Engineer: The target is a TIGR02391 family protein from Antarcticimicrobium sediminis.

Target sequence: MARRLNKDLLHPAIAEKVWLAFVRGDFAEAVFTAMCTVEVAVREAGGLAQKQVGTKLMQAAFGQGGPLRDPEANAAEQDRLMHLFIGAMGSYKNPYSHRNVALEDAGEATEIVTLARHLLRIVDARRPALQERQTDEA

Starting minibinder sequence: SEFKRLKAENDRLIDEIEKLHEKVPFSGLEEEIFDHLDYAFRYNLSKGDEKKQIKALEEMIKILKKIIEKLKAKQ

A model of the two together, with the target as the first chain:
Amino acid sequence: MARRLNKDLLHPAIAEKVWLAFVRGDFAEAVFTAMCTVEVAVREAGGLAQKQVGTKLMQAAFGQGGPLRDPEANAAEQDRLMHLFIGAMGSYKNPYSHRNVALEDAGEATEIVTLARHLLRIVDARRPALQERQTDEA
Amino acid sequence: SEFKRLKAENDRLIDEIEKLHEKVPFSGLEEEIFDHLDYAFRYNLSKGDEKKQIKALEEMIKILKKIIEKLKAKQ
Repeated sequence: MARRLNKDLLHPAIAEKVWLAFVRGDFAEAVFTAMCTVEVAVREAGGLAQKQVGTKLMQAAFGQGGPLRDPEANAAEQDRLMHLFIGAMGSYKNPYSHRNVALEDAGEATEIVTLARHLLRIVDARRPALQERQTDEA
Repeated sequence: SEFKRLKAENDRLIDEIEKLHEKVPFSGLEEEIFDHLDYAFRYNLSKGDEKKQIKALEEMIKILKKIIEKLKAKQ
């Protein structure tokens, strides 16, 4: 029988790393950790340098010529996707963000963790293209 | 109060899981973690309704005990 939680709601990386923070009510930490997981996944999937972080990493990964940019989608759509990742990093990975002060609401924290999970699914969808490129270079 | 006692037991079980996780991975526990998170959502969405929060905590505690038993068996 299908699981009670559908795979679209929780990414395994988020469930394991974020679960304990969320259940303790450490919502700011749960959101921060979830978005850090997105950042790491983007860097690894794009083959980008460890020093690249935050919004500049998203620009490098999804911007013009970036390893996670979809060449089959039009440029405006890819730019909008890039800005989605930039906005998420700027809004939720900043320890001085007003989001950290407002994150005593479990419902809001749940919504933001779900956003991070969706971003991870986008990254996962782009991994085969990166792997194919690496194989061609060998 | 009943709420305070259940909340404290829930926190203690989480502490125990964190200690066990230092030695044992969560692999194979994904269903229990997902089930627990469902009840954690219900707990957090029922602020102001102590009776509903108590019911959610009771289910969460049952699941945490299952997780602990499985972690100990894997050690």

All structures and outcomes here are computed predictions, with no laboratory measurement behind them.

What does Ile33Val, in the binder's second helix, do?

Analyst: The modelled interface deteriorates. Ile33 rests against the target's Trp19, whereas the mutant has no reliable placement on the target. Valine is one carbon smaller and may cover the tryptophan ring less well.

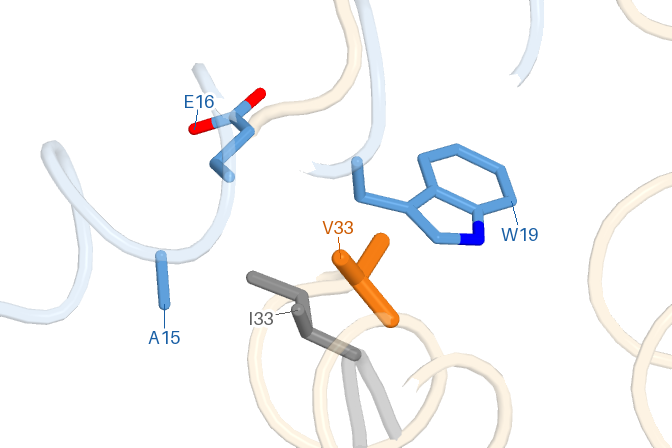
Ile33Val near target Ala15, Glu16 and Trp19, with the old side chain gray, the new one orange and target residues blue. Dashes in these pictures mark polar contacts in a single prediction; a bond that most other predictions lack is treated as absent in the text.

Engineer: How about Leu37Ile with Lys47Leu?

Analyst: This pair makes the modelled interface deteriorate, leaving the binder's position uncertain. Leu37, in the second helix, lies against target Trp19 and Phe22, while Lys47, in a loop, has no consistent contact. Isoleucine branches nearer the backbone and may fit those rings poorly, but either mutation could be responsible.

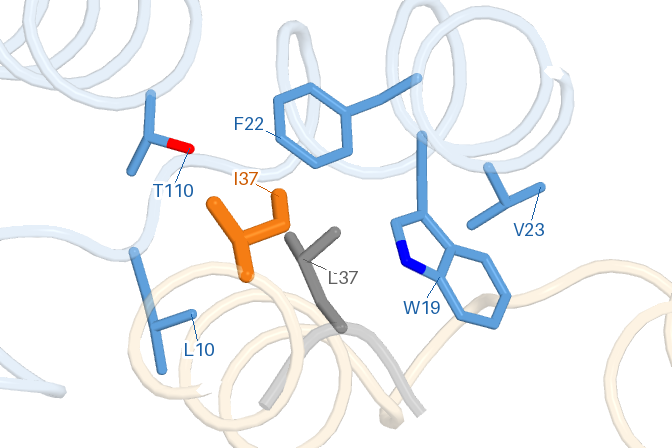
Leu37Ile near target Trp19, Phe22 and Val23.

Engineer: And Asp11Leu, in the first helix?

Analyst: The modelled interface is essentially unchanged. Neither side chain holds a contact with the target. Binder Arg42 is no longer near the like-charged target Arg4, but that brings no evident benefit, and the parent sequence stays.

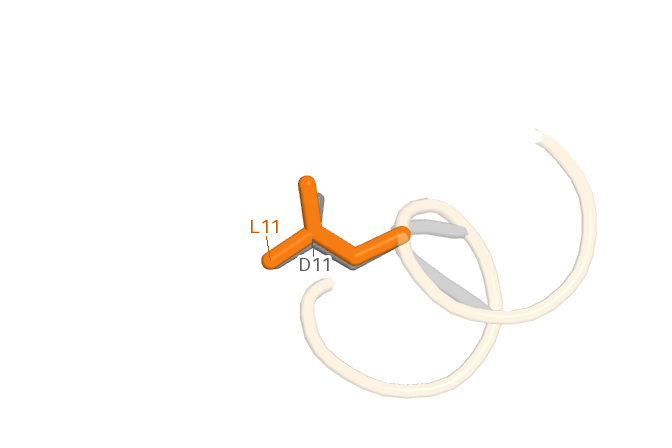
Asp11Leu, with no target residue near enough to be drawn.

Engineer: What happens with Glu18Arg, Phe34Gln and Leu37Ile together?

Analyst: The modelled interface deteriorates, and no dependable arrangement emerges. In the parent sequence, Glu18 of the first helix touches target Leu20 and forms a salt bridge with Arg24, while Phe34 of the second meets target Leu5 and Leu10. Arginine could repel Arg24, glutamine gives up a hydrophobic ring, and Leu37Ile again alters the side chain beside Trp19. Their effects cannot be separated.

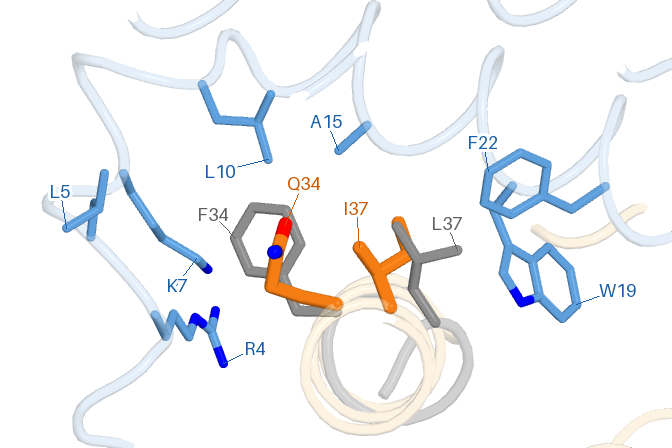
Phe34Gln and Leu37Ile near target Leu5, Leu10, Trp19 and Phe22.

Engineer: What about His36Phe, in the second helix?

Analyst: It causes the modelled interface to deteriorate. His36 hydrogen-bonds to target Trp19 and nestles against both it and Val23. Phenylalanine keeps a ring but has no nitrogen to make that bond, which may be why the mutant cannot be placed with confidence.

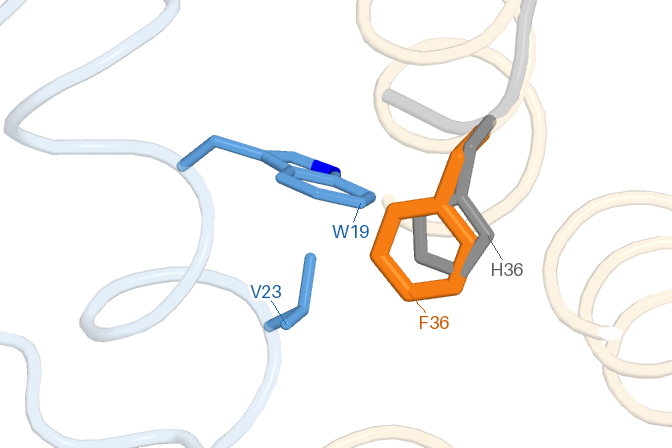
His36Phe near target Trp19 and Val23.

Engineer: How does the combination of Phe26His, Ile33Thr and Ile67Val fare?

Analyst: The modelled interface deteriorates, with no trustworthy pose. Phe26, in the loop after the first helix, covers target Glu16, Trp19 and Leu20. Ile33 and the third helix's Ile67 also touch Trp19. Each replacement is smaller or more polar, so together they probably weaken the hydrophobic surroundings of that tryptophan.

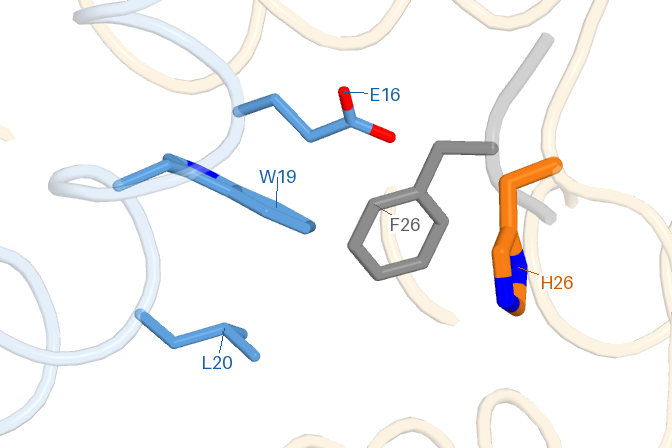
Phe26His near target Glu16, Trp19 and Leu20.

Engineer: And Ile33Phe?

Analyst: The modelled interface holds about level. Phenylalanine keeps the contact with target Trp19 and reaches Ala15 and Glu16 too. The binder shifts, bringing its Glu30, Phe41 and Asn44 against target Ala15, Glu111 and Gly107, respectively, while its Ile67 leaves Trp19. Position 33 seems to tolerate added bulk better than lost bulk, but the parent sequence keeps isoleucine.

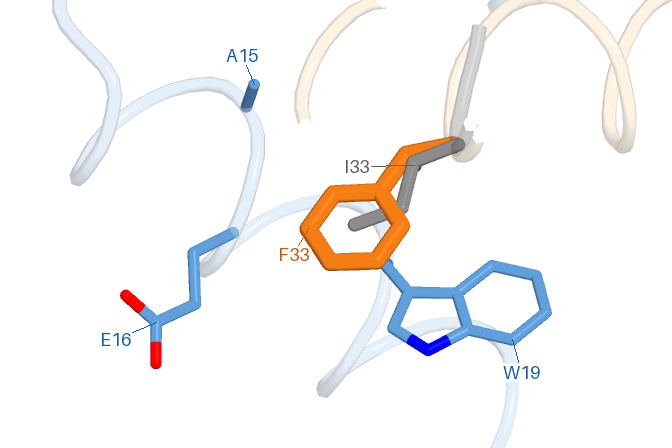
Ile33Phe near target Ala15, Glu16 and Trp19.

Engineer: What comes of Phe34Ile with Asp38Glu, both in the second helix?

Analyst: The modelled interface improves, and this mutant becomes the parent sequence. Ile34 keeps phenylalanine's contact with target Leu10 but lets go of Leu5. Asp38 only grazes target Arg4 and Leu5, whereas Glu38 forms a salt bridge with Arg117. That charge pairing is a plausible contributor, though the mutations arrive together.

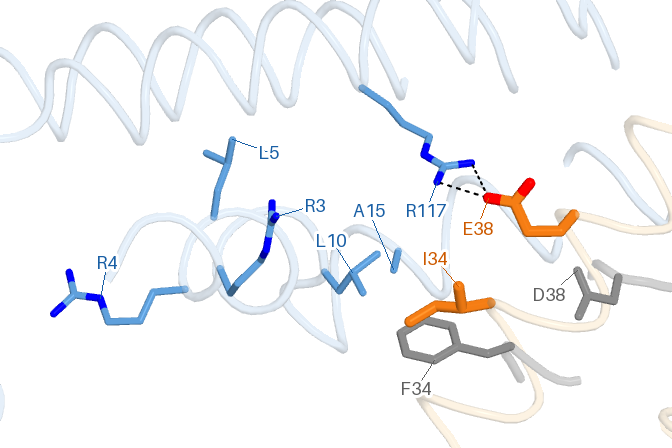
Phe34Ile and Asp38Glu near target Arg4, Leu5, Leu10 and Arg117.

Engineer: What about Ile34Thr with Ile67Leu?

Analyst: There is no appreciable change in the modelled interface, so neither is kept. Thr34 loses the contact with target Leu10, while Leu67 meets Trp19 as isoleucine does. Hydrophobic contact from position 34 therefore looks dispensable.

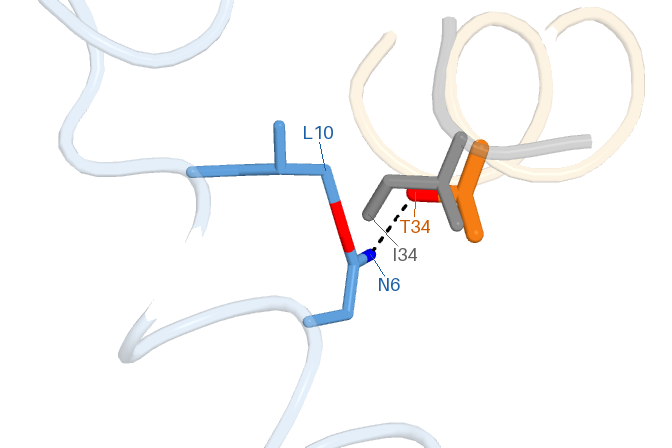
Ile34Thr near target Asn6 and Leu10.

Engineer: How does Phe26Leu do?

Analyst: With leucine the modelled interface improves, and the mutation is carried forward. It touches the same target residues, Glu16, Trp19 and Leu20, so the contacts do not explain the gain. A smaller side chain that is still hydrophobic may simply fit more comfortably.

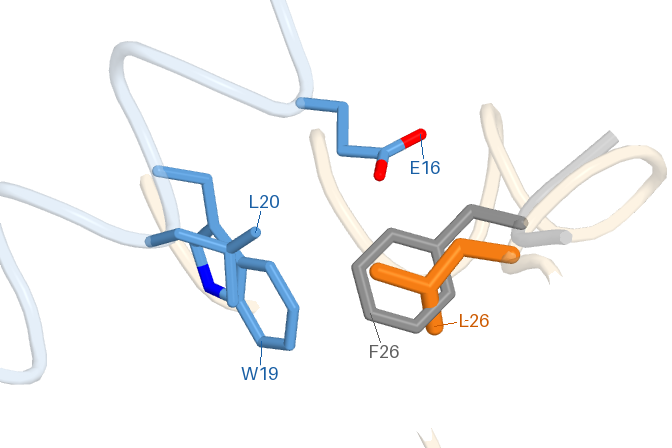
Phe26Leu near target Glu16, Trp19 and Leu20.

Engineer: And Glu18Lys, Glu31Gly and Leu37Arg together?

Analyst: The modelled interface deteriorates sharply, and the binder has no convincing placement. Lys18 puts a positive charge where glutamate pairs with target Arg24. Arg37 brings another to the spot where leucine meets target Trp19 and Phe22. Glu31 has no regular contact, but glycine could loosen the second helix. Any of these might contribute.

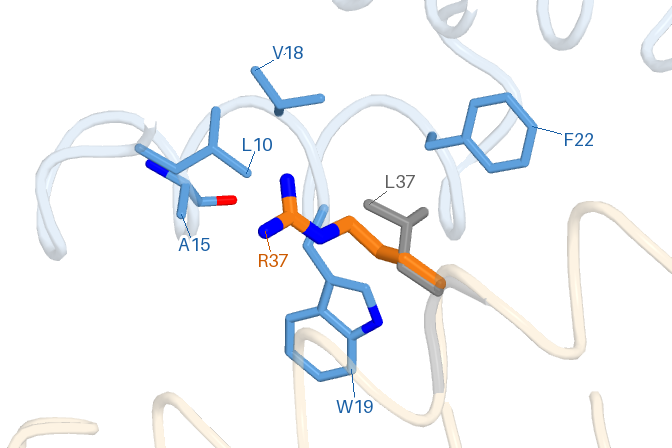
Leu37Arg near target Val18, Trp19 and Phe22.

Engineer: What does Leu45Thr do, late in the second helix?

Analyst: The modelled interface deteriorates. Leu45 lies against target Thr110, while threonine only brushes Ala106 and Gly107. Binder Asn44 also loses target Phe22, although binder Leu64 gains contact with Trp19. The shorter, more polar side chain probably covers this end of the site less well.

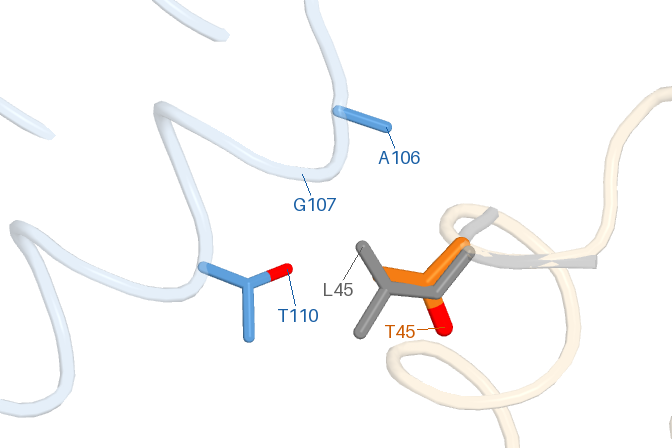
Leu45Thr near target Ala106, Gly107 and Thr110.

Engineer: What if Glu38Asp restores the starting residue?

Analyst: The modelled interface stays much the same, and Glu38 remains. Aspartate now makes the salt bridge with target Arg117 too. Glutamate's extra length is evidently unnecessary in this background, which cautions against crediting it alone for the earlier gain.

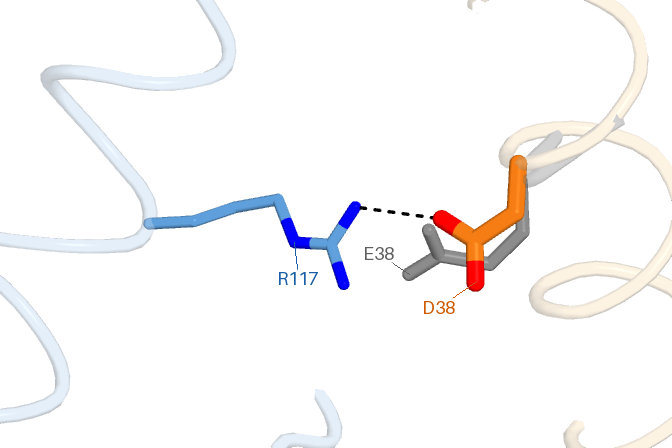
Glu38Asp near target Arg117.

Engineer: How about Ala40Met, also in the second helix?

Analyst: Here the modelled interface improves, giving a new parent sequence. Alanine scarcely reaches target Phe22, whereas methionine lies against Phe22 and Val23. Its long, flexible side chain probably fills spare room on that hydrophobic patch. The gain comes even though binder Leu37 and Asn44 lose Phe22, and binder Glu18 loses its salt bridge to Arg24.

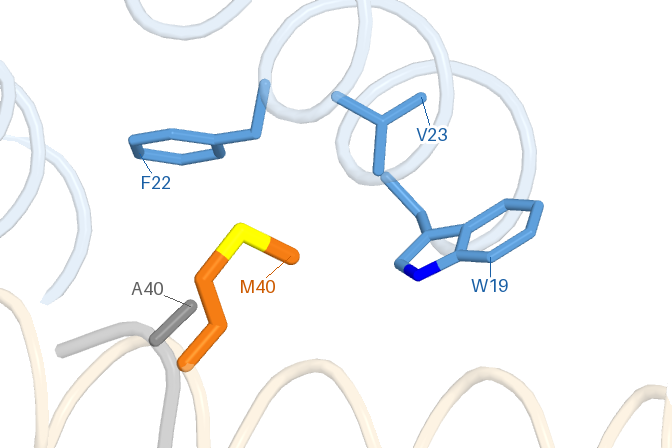
Ala40Met near target Trp19, Phe22 and Val23.

Engineer: What follows from Phe3Tyr, Glu18Leu and Ile34Asp?

Analyst: The modelled interface improves, and all three enter the parent sequence. Position 3, early in the first helix, has no stable contact either way. Glu18 by now only skims target Val23 and Arg24, while leucine settles against Arg24, possibly along its hydrocarbon stretch. Ile34 touches target Lys7, whereas aspartate just grazes Ala15. Binder Phe41 loses target Thr114. The leucine contact may help, but no mutant isolates it.

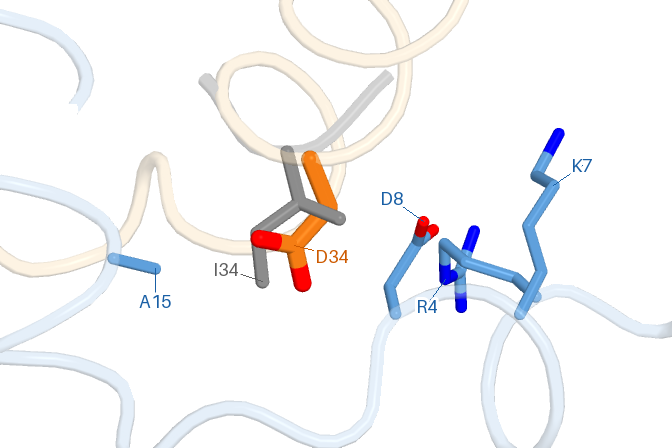
Ile34Asp near target Arg4, Lys7, Asp8 and Ala15.

Engineer: And Leu45Glu?

Analyst: The modelled interface deteriorates, so leucine stays. In this parent sequence Leu45 touches target Thr110 and Glu111, and glutamate retains only Thr110. Repulsion from Glu111 is possible, but since threonine also fares worse, loss of hydrophobic surface is the likelier shared cause.

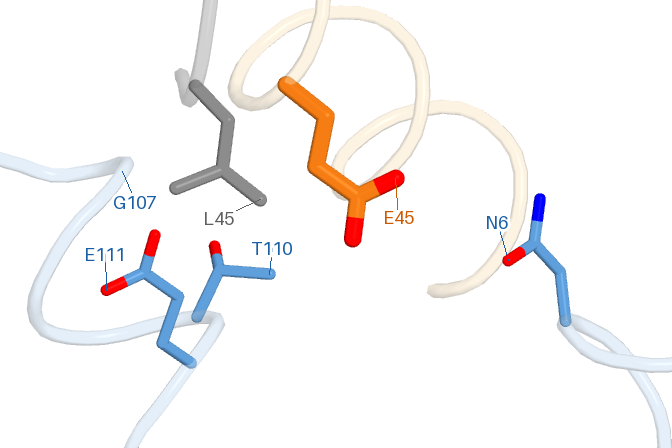
Leu45Glu near target Gly107, Thr110 and Glu111.

Engineer: Which design comes out best overall?

Analyst: The one carrying Phe3Tyr, Glu18Leu, Phe26Leu, Asp38Glu, Ala40Met and, by way of isoleucine, Phe34Asp. Its modelled interface is confidently predicted and greatly improved over the start.

Final sequence: SEYKRLKAENDRLIDEILKLHEKVPLSGLEEEIDDHLEYMFRYNLSKGDEKKQIKALEEMIKILKKIIEKLKAKQ

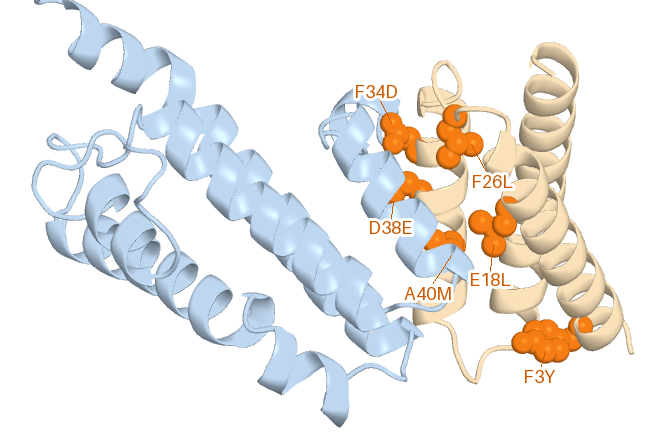
The whole final complex, with the target pale blue, the binder pale orange and side chains that differ from the start as orange spheres.

Engineer: What does this target want from a binder?

Analyst: The predictions favor hydrophobic side chains around the target's Trp19, supplied by binder Leu26, Ile33, Leu37 and Ile67, with His36 adding a hydrogen bond. Leucine is preferred to phenylalanine at 26, and either isoleucine or phenylalanine serves at 33.

Binder Met40 and Phe41 cover target Phe22, with methionine preferred to alanine at 40. Further along, binder Leu45 lies on target Thr110 and Glu111, and binder Asn44 hydrogen-bonds to Thr110. The first helix sets Ile14, Leu18 and His21 against target Val23, Arg24 and Leu20, respectively. Either acidic residue at binder position 38 can pair with target Arg117, and position 34 accepts polar side chains.

The predictions argue against shrinking binder residue 33, removing the hydrogen bond from 36, or making 45 polar or charged. Positive charge at 18 and replacements for Leu37 also look unfavorable, though that evidence comes only from mutants with several changes.